# Swapping residues on a three-helix minibinder for a DUF2283 domain-containing protein from Actinomycetes

Target: MRISCDPEADAAMIYLVDLIKPGEAVEQVVVDDVPGPGELVLDFDASGRILAIEVIGASRLLPEGLVAGLEG

Starting design: MSKYMENLLKTIERIKEILEKIKKSPFKDKETVEFLEENIEILEKYAEELKSEDPEKVEDILLELISYGIDVLRKAARALYKAEKEEKQ

Folding the sequences together gives this model.
């Protein structure tokens, strides 16, 4: 599991697999009814298995220590 | 209809759903709305043009369109966040 941050967008990507192959992510689900501002974008492969979670509003939605270490 | 076409159409619908939420916000950015509308139109045009084609022959194009749609969806979701953030201040 690997986490990558985009501080300008206040977004983080949580990769649940070591590698996402080109074309492997073919469907997204957006969860926008989280507490407060923010969204989750779930990435799925063709078999319906989750590959990654993008957290939009990462500074609000993720534990503070996790995001603080990744901000550059 | 192929699996990749189904996925592309689902992605387009999700972008449209987010756009409708953005349009209801008093904090919407007009340039962002125009960008999303333009890209939805492009995605729908290509999906319609490829719908009658042999799925095996256009698979690479469909995967490129899915990738394009995914990028637009992420931009739409990020724009929704900006509008929501302004409402909650």

The structures here are models, and every verdict on binding comes from a computed estimate of the interface, not from a measurement.

## Round 1: A to R at position 77

A77 sits on the binder's helix 3, where its small side chain only grazes the target's E39, V41 and I56. Carrying R77, the binder is predicted to be improved in binding over the starting design, so this becomes the current lead. R77 H-bonds to the target's Q28, forms a salt bridge with E39 and rests against V41. Nearby contacts shift too: the binder's S67 gains an H-bond to the backbone of G23, while K21 loses its salt bridge with D32. The likely reason is charge, since a long, positive side chain can reach and pair with an acidic residue where alanine can't.

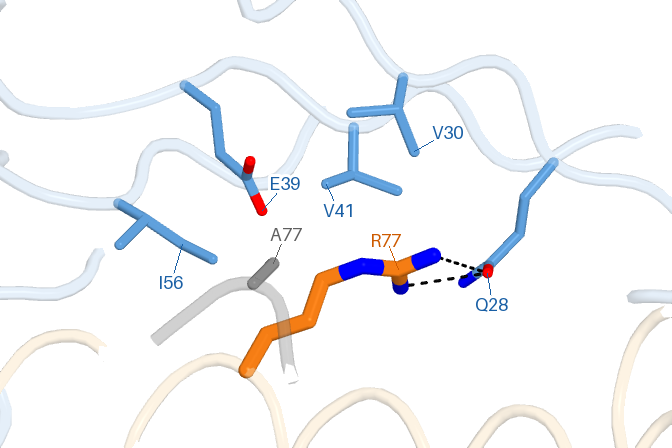
A to R at position 77, with the old side chain in gray, the new one in orange and the target's Q28, V30, E39, V41 and I56 in blue. Dashes in these pictures mark polar contacts in a single prediction; the text counts only contacts that most of the models share.

## Round 2: K to L at position 10

K10, on helix 1, holds a salt bridge with the target's E27. Following the swap to L10, the target is expected to be bound about as well as by the current lead, which stays as it was. L10 has no steady contact with the target, and the binder's N7 also loses its H-bond to E27. Leucine has no charge to offer E27, so the salt bridge had to go. That this costs so little suggests K10 wasn't contributing much.

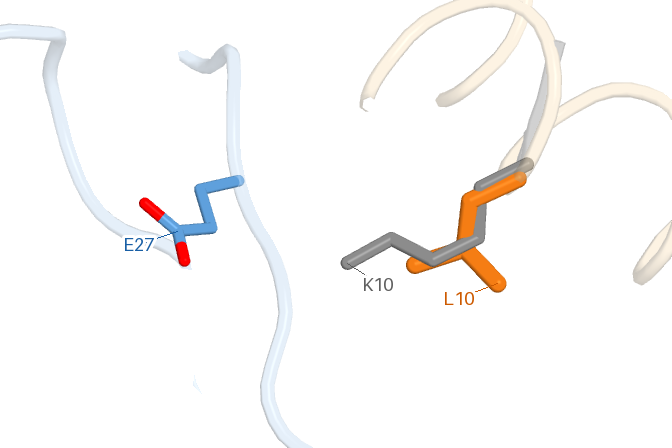
K to L at position 10, shown with the target's E27.

## Round 3: L to K at position 63

L63 is on helix 3, up against the target's V26. The predicted binding call for K63 against the target is a large gain, and the swap is carried forward into the current lead. K63 still rests against V26 and now touches G23 as well. Elsewhere, the binder's Y4 reaches V26, I70 reaches A25 and K82 pairs with E8, while N7 and K10 both let go of E27. The contacts at position 63 change too little to explain a gain of this size; the shifts elsewhere may be part of it.

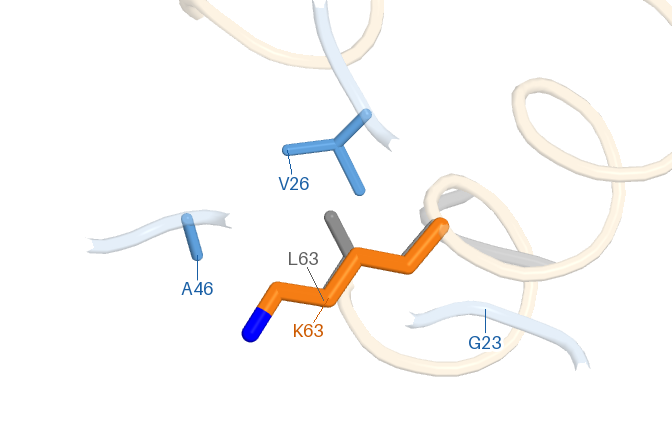
L to K at position 63, shown with the target's G23, V26 and A46.

## Round 4: Y to K at position 81

Y81, on helix 3, lies against the target's D10, P37, I56 and G57. Predicted binding affinity following the swap to K81 turns out lower, so the current lead keeps its tyrosine. K81 touches only A9 and I56. The binder's K85 picks up H-bonds to the backbone of P7 and E8, but these don't appear to make up the difference. A plausible reason is that lysine lacks the broad aromatic ring that covers this patch.

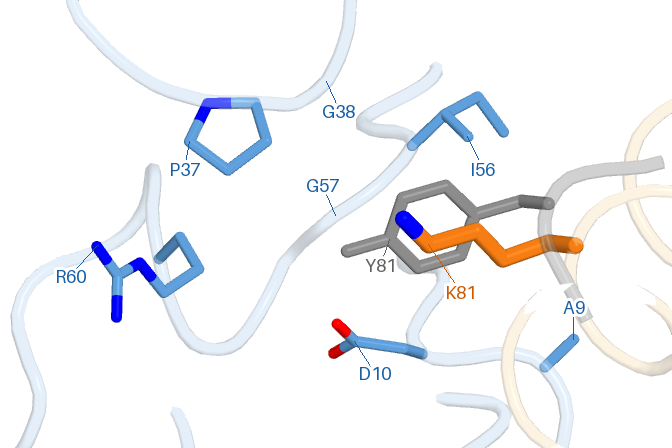
Y to K at position 81, shown with the target's A9, D10, P37, G38, I56, G57 and R60.

## Round 5: K to W at position 63

This round returns to position 63, where the lead's lysine sits against the target's G23 and V26. Carrying W63, the binder is predicted to be severely impaired in binding relative to the current lead, which stays. The model can't settle on how the two proteins dock, so there are no new contacts to read. Tryptophan's bulk may be the problem here, but that is only an inference from size.

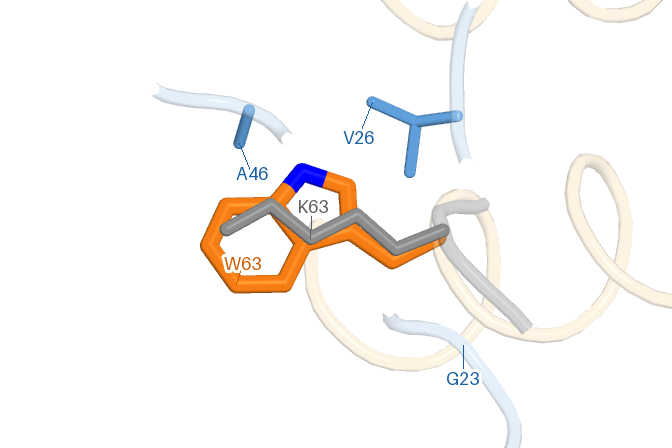
K to W at position 63, shown with the target's G23, V26 and A46.

## Round 6: E to S at position 64, I to Y at position 66, R to N at position 78

All three residues are on helix 3. E64 just brushes the target's G23, I66 rests against V26, and R78 forms a salt bridge with D6 while lying against A9 and A11. Following these swaps, the target is predicted to be bound far worse than by the current lead, which is kept. Again the model gives no trustworthy docked arrangement. Asparagine is neutral and can't replace the arginine's salt bridge, which may matter, but the round can't separate the three swaps.

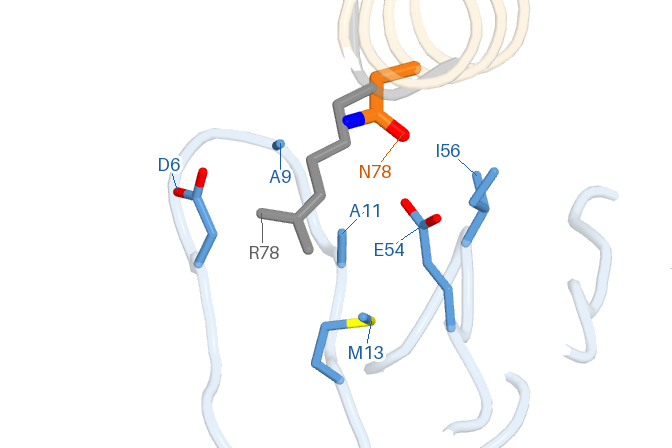
R to N at position 78, shown with the target's D6, A9, A11, M13, E54 and I56.

## Round 7: Y to L at position 4, K to P at position 30, E to M at position 64

Y4, on helix 1, rests against the target's V26. K30, on helix 2, has no steady target contact, and E64 on helix 3 only brushes G23. The predicted binding call for the trio is a gain, and all three swaps join the current lead. L4 now hardly meets V26, P30 still touches nothing on the target, and M64 settles against P22. The binder's K82 loses its salt bridge with E8. Nonpolar methionine is a natural neighbor for a proline, so M64 is a reasonable candidate for the benefit, but nothing here isolates it.

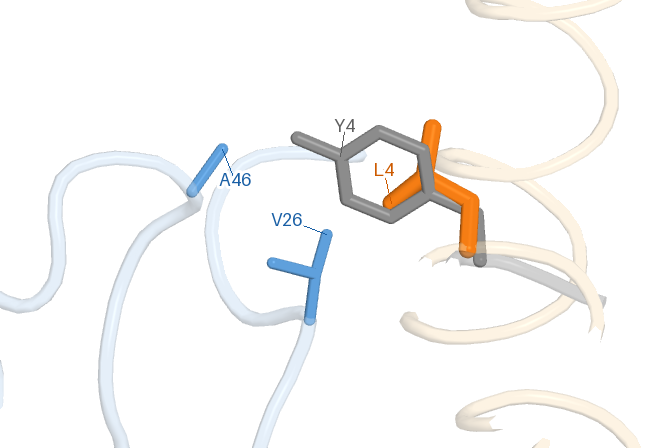
Y to L at position 4, shown with the target's V26 and A46.

## Round 8: I to F at position 70, R to I at position 74, Y to W at position 81

These are all helix 3 residues. I70 lies against the target's A25, V26 and Q28. R74 forms salt bridges with D43 and E54 and also touches M13. Y81 H-bonds to D10 and covers P37, I56 and G57. Computed binding affinity following the three swaps turns out lower, and the current lead stays. F70 adds contact with E27, and W81 keeps the D10 H-bond and most of its surroundings. I74 still touches M13 and E54 but has no charge to pair with the two acids, which is the clearest loss among the swapped positions.

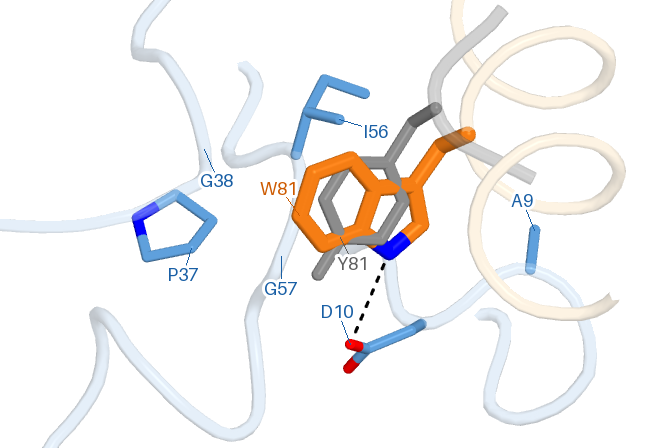
Y to W at position 81, shown with the target's A9, D10, P37, G38, I56 and G57.

## Round 9: K to A at position 24

K24 is on helix 1 and has no steady contact with the target. Carrying A24, the binder is predicted to be about unchanged in binding relative to the current lead, which stays as it was. A24 doesn't touch the target either. With no contact made or lost, a flat result is what one would expect.

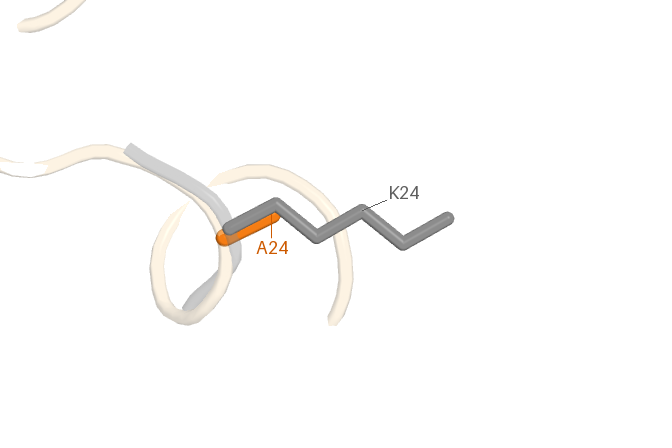
K to A at position 24, with no target residue close enough to be drawn.

## Round 10: T to V at position 11, I to D at position 18, E to S at position 48

T11 and I18 are on helix 1 and E48 is on helix 2; none has a steady target contact. Following these swaps, the target is predicted to be bound worse than by the current lead, which is retained. The new residues don't touch the target either, yet R77 loses its H-bond to Q28 and its contact with V41, and R78 loses A9. The contacts don't show how such distant swaps cause this.

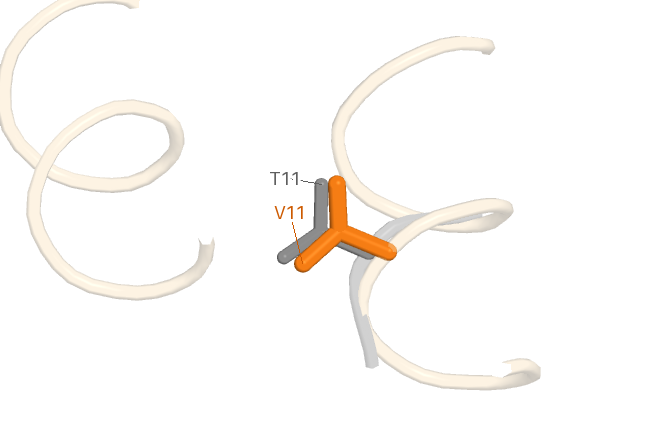
T to V at position 11, with no target residue close enough to be drawn.

## Round 11: K to L at position 3, L to I at position 73, R to Q at position 74

K3, on helix 1, has a salt bridge with the target's E27. On helix 3, L73 only skims Q28, while R74 pairs with D43 and E54 and touches M13. The modelled binding call for the trio is a large loss, so the current lead stays. L3 has no steady contact, I73 is no closer than before, and Q74 is barely in reach of M13 and E54. Two positive charges that faced acids are gone, a likely cause, though their shares can't be split.

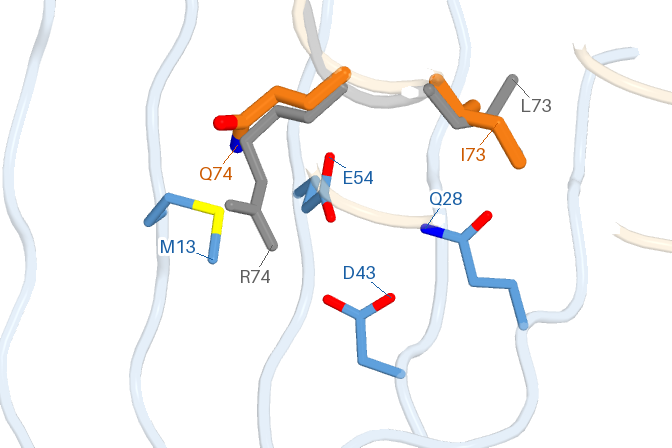
R to Q at position 74 and L to I at position 73, shown with the target's M13, Q28, D43 and E54.

## Round 12: R to K at position 77

R77 H-bonds to the target's Q28, pairs with E39 and rests against V41. Predicted binding affinity following the swap to K77 turns out lower, and the current lead keeps arginine. K77 holds the salt bridge with E39 and touches I56, but loses Q28 and V41. So positive charge alone doesn't seem to be enough here; arginine's larger polar group probably helps it serve both Q28 and E39.

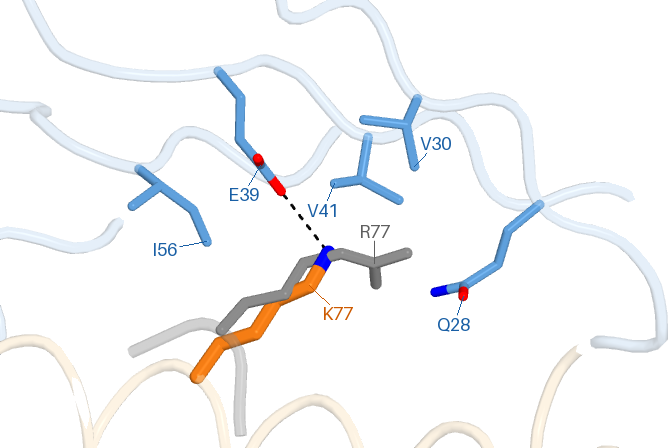
R to K at position 77, shown with the target's Q28, V30, E39, V41 and I56.

## Round 13: I to F at position 66, R to M at position 74, R to K at position 78

On helix 3, I66 lies against the target's V26, R74 pairs with D43 and E54, and R78 pairs with D6 and E54. Carrying these swaps, the binder is predicted to be badly impaired in binding relative to the current lead, which stays. F66 spreads over A25, V26 and E27. M74 touches E54 and I56 without any salt bridge, and K78 keeps D6 but drops E54. The lost charge pairing is the likeliest cause, with the three swaps still tangled together.

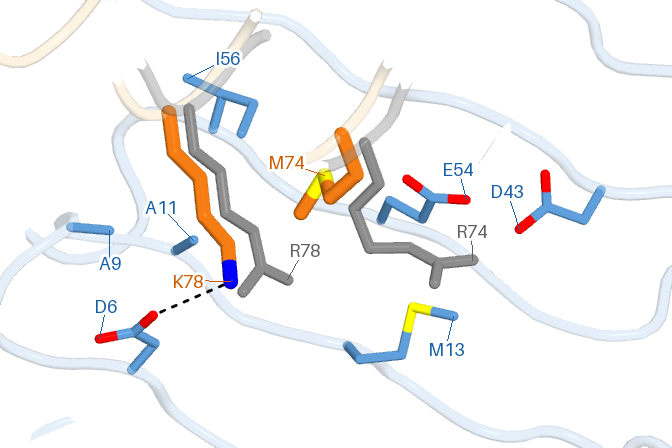
R to K at position 78 and R to M at position 74, shown with the target's D6, A9, A11, M13, D43, E54 and I56.

## Round 14: R to D at position 78

Here R78 is swapped alone; it pairs with the target's D6 and E54 and rests against A9 and A11. Following the swap to D78, the target is expected to be bound far worse than by the current lead, which is unchanged. D78 still touches A9 but now sits near D6 with the same negative charge. Repulsion in place of attraction is the probable reason.

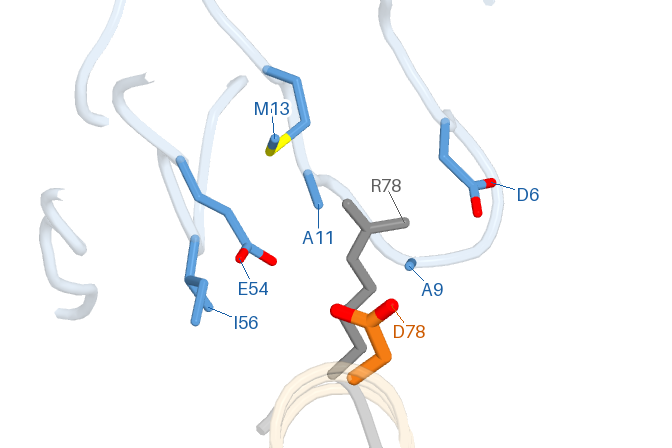
R to D at position 78, shown with the target's D6, A9, A11, M13, E54 and I56.

## Round 15: K to L at position 63, M to Y at position 64, S to D at position 67

These helix 3 neighbors face one loop of the target: K63 touches G23 and V26, M64 touches P22, and S67 H-bonds to the backbone of G23. The predicted binding call for the trio is a large loss, and the current lead stays. L63 barely meets G23 and V26, Y64 has no steady contact, and D67 touches P22 and G23 without the H-bond. Weaker contact with this loop is a fair explanation, but not one that singles out any swap.

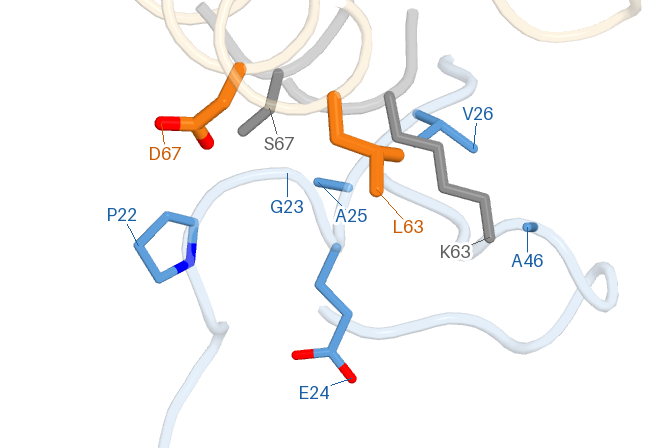
S to D at position 67 and K to L at position 63, shown with the target's P22, G23, E24, A25, V26 and A46.

## Round 16: M to A at position 64, R to H at position 74, Y to V at position 81

Again on helix 3, M64 rests against the target's P22, R74 pairs with D43 and E54, and Y81 H-bonds to D10 and covers P37, I56 and G57. Computed binding affinity following the swaps turns out much lower, so the current lead stands. A64 only grazes G23, H74 H-bonds to D43 and E54, and V81 touches just A9. Valine is small and can't H-bond through its side chain, so the loss around D10 is a likely contributor.

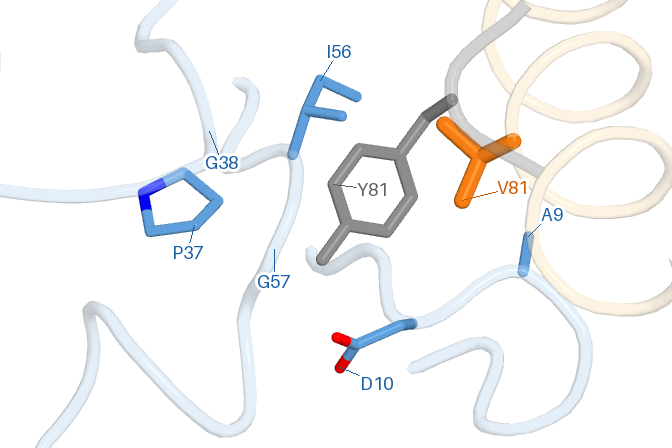
Y to V at position 81, shown with the target's A9, D10, P37, G38, I56 and G57.

## The best design

The overall best is the lead from round 7, carrying R77, K63, L4, P30 and M64. It is predicted to bind far better than the starting design.

Final design: MSKLMENLLKTIERIKEILEKIKKSPFKDPETVEFLEENIEILEKYAEELKSEDPEKVEDILKMLISYGIDVLRKARRALYKAEKEEKQ

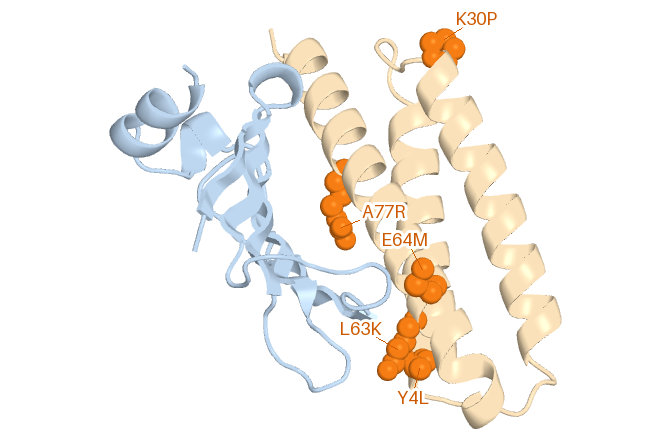
The whole final complex, with the target in pale blue, the binder in pale orange and the side chains that differ from the start as orange spheres.

## What this target wants from a binder

The predictions favor a helix 3 that brings arginines to the target's acidic residues. Position 78 wants arginine for D6 and E54: aspartate alone is much worse, and rounds that included asparagine or lysine also fell far. Position 77 wants arginine for E39 and Q28, with both alanine and lysine predicted weaker. Position 74 probably wants arginine for D43 and E54, though I, Q, M and H were only tried there alongside other swaps.

Position 81 favors tyrosine, which combines a ring over P37, I56 and G57 with an H-bond to D10. Lysine alone is worse there; tryptophan and valine appeared only in losing combinations.

Near the loop around P22 and G23, lysine at 63 is favored over leucine, and tryptophan is best avoided. Methionine at 64, serine at 67 and isoleucine at 66 and 70 look worth keeping, but the evidence comes from mixed rounds. On helix 1, K3 may matter for its pairing with E27, while K10 and K24 look free to change. Lack of contact isn't a blanket license, though, as round 10 shows.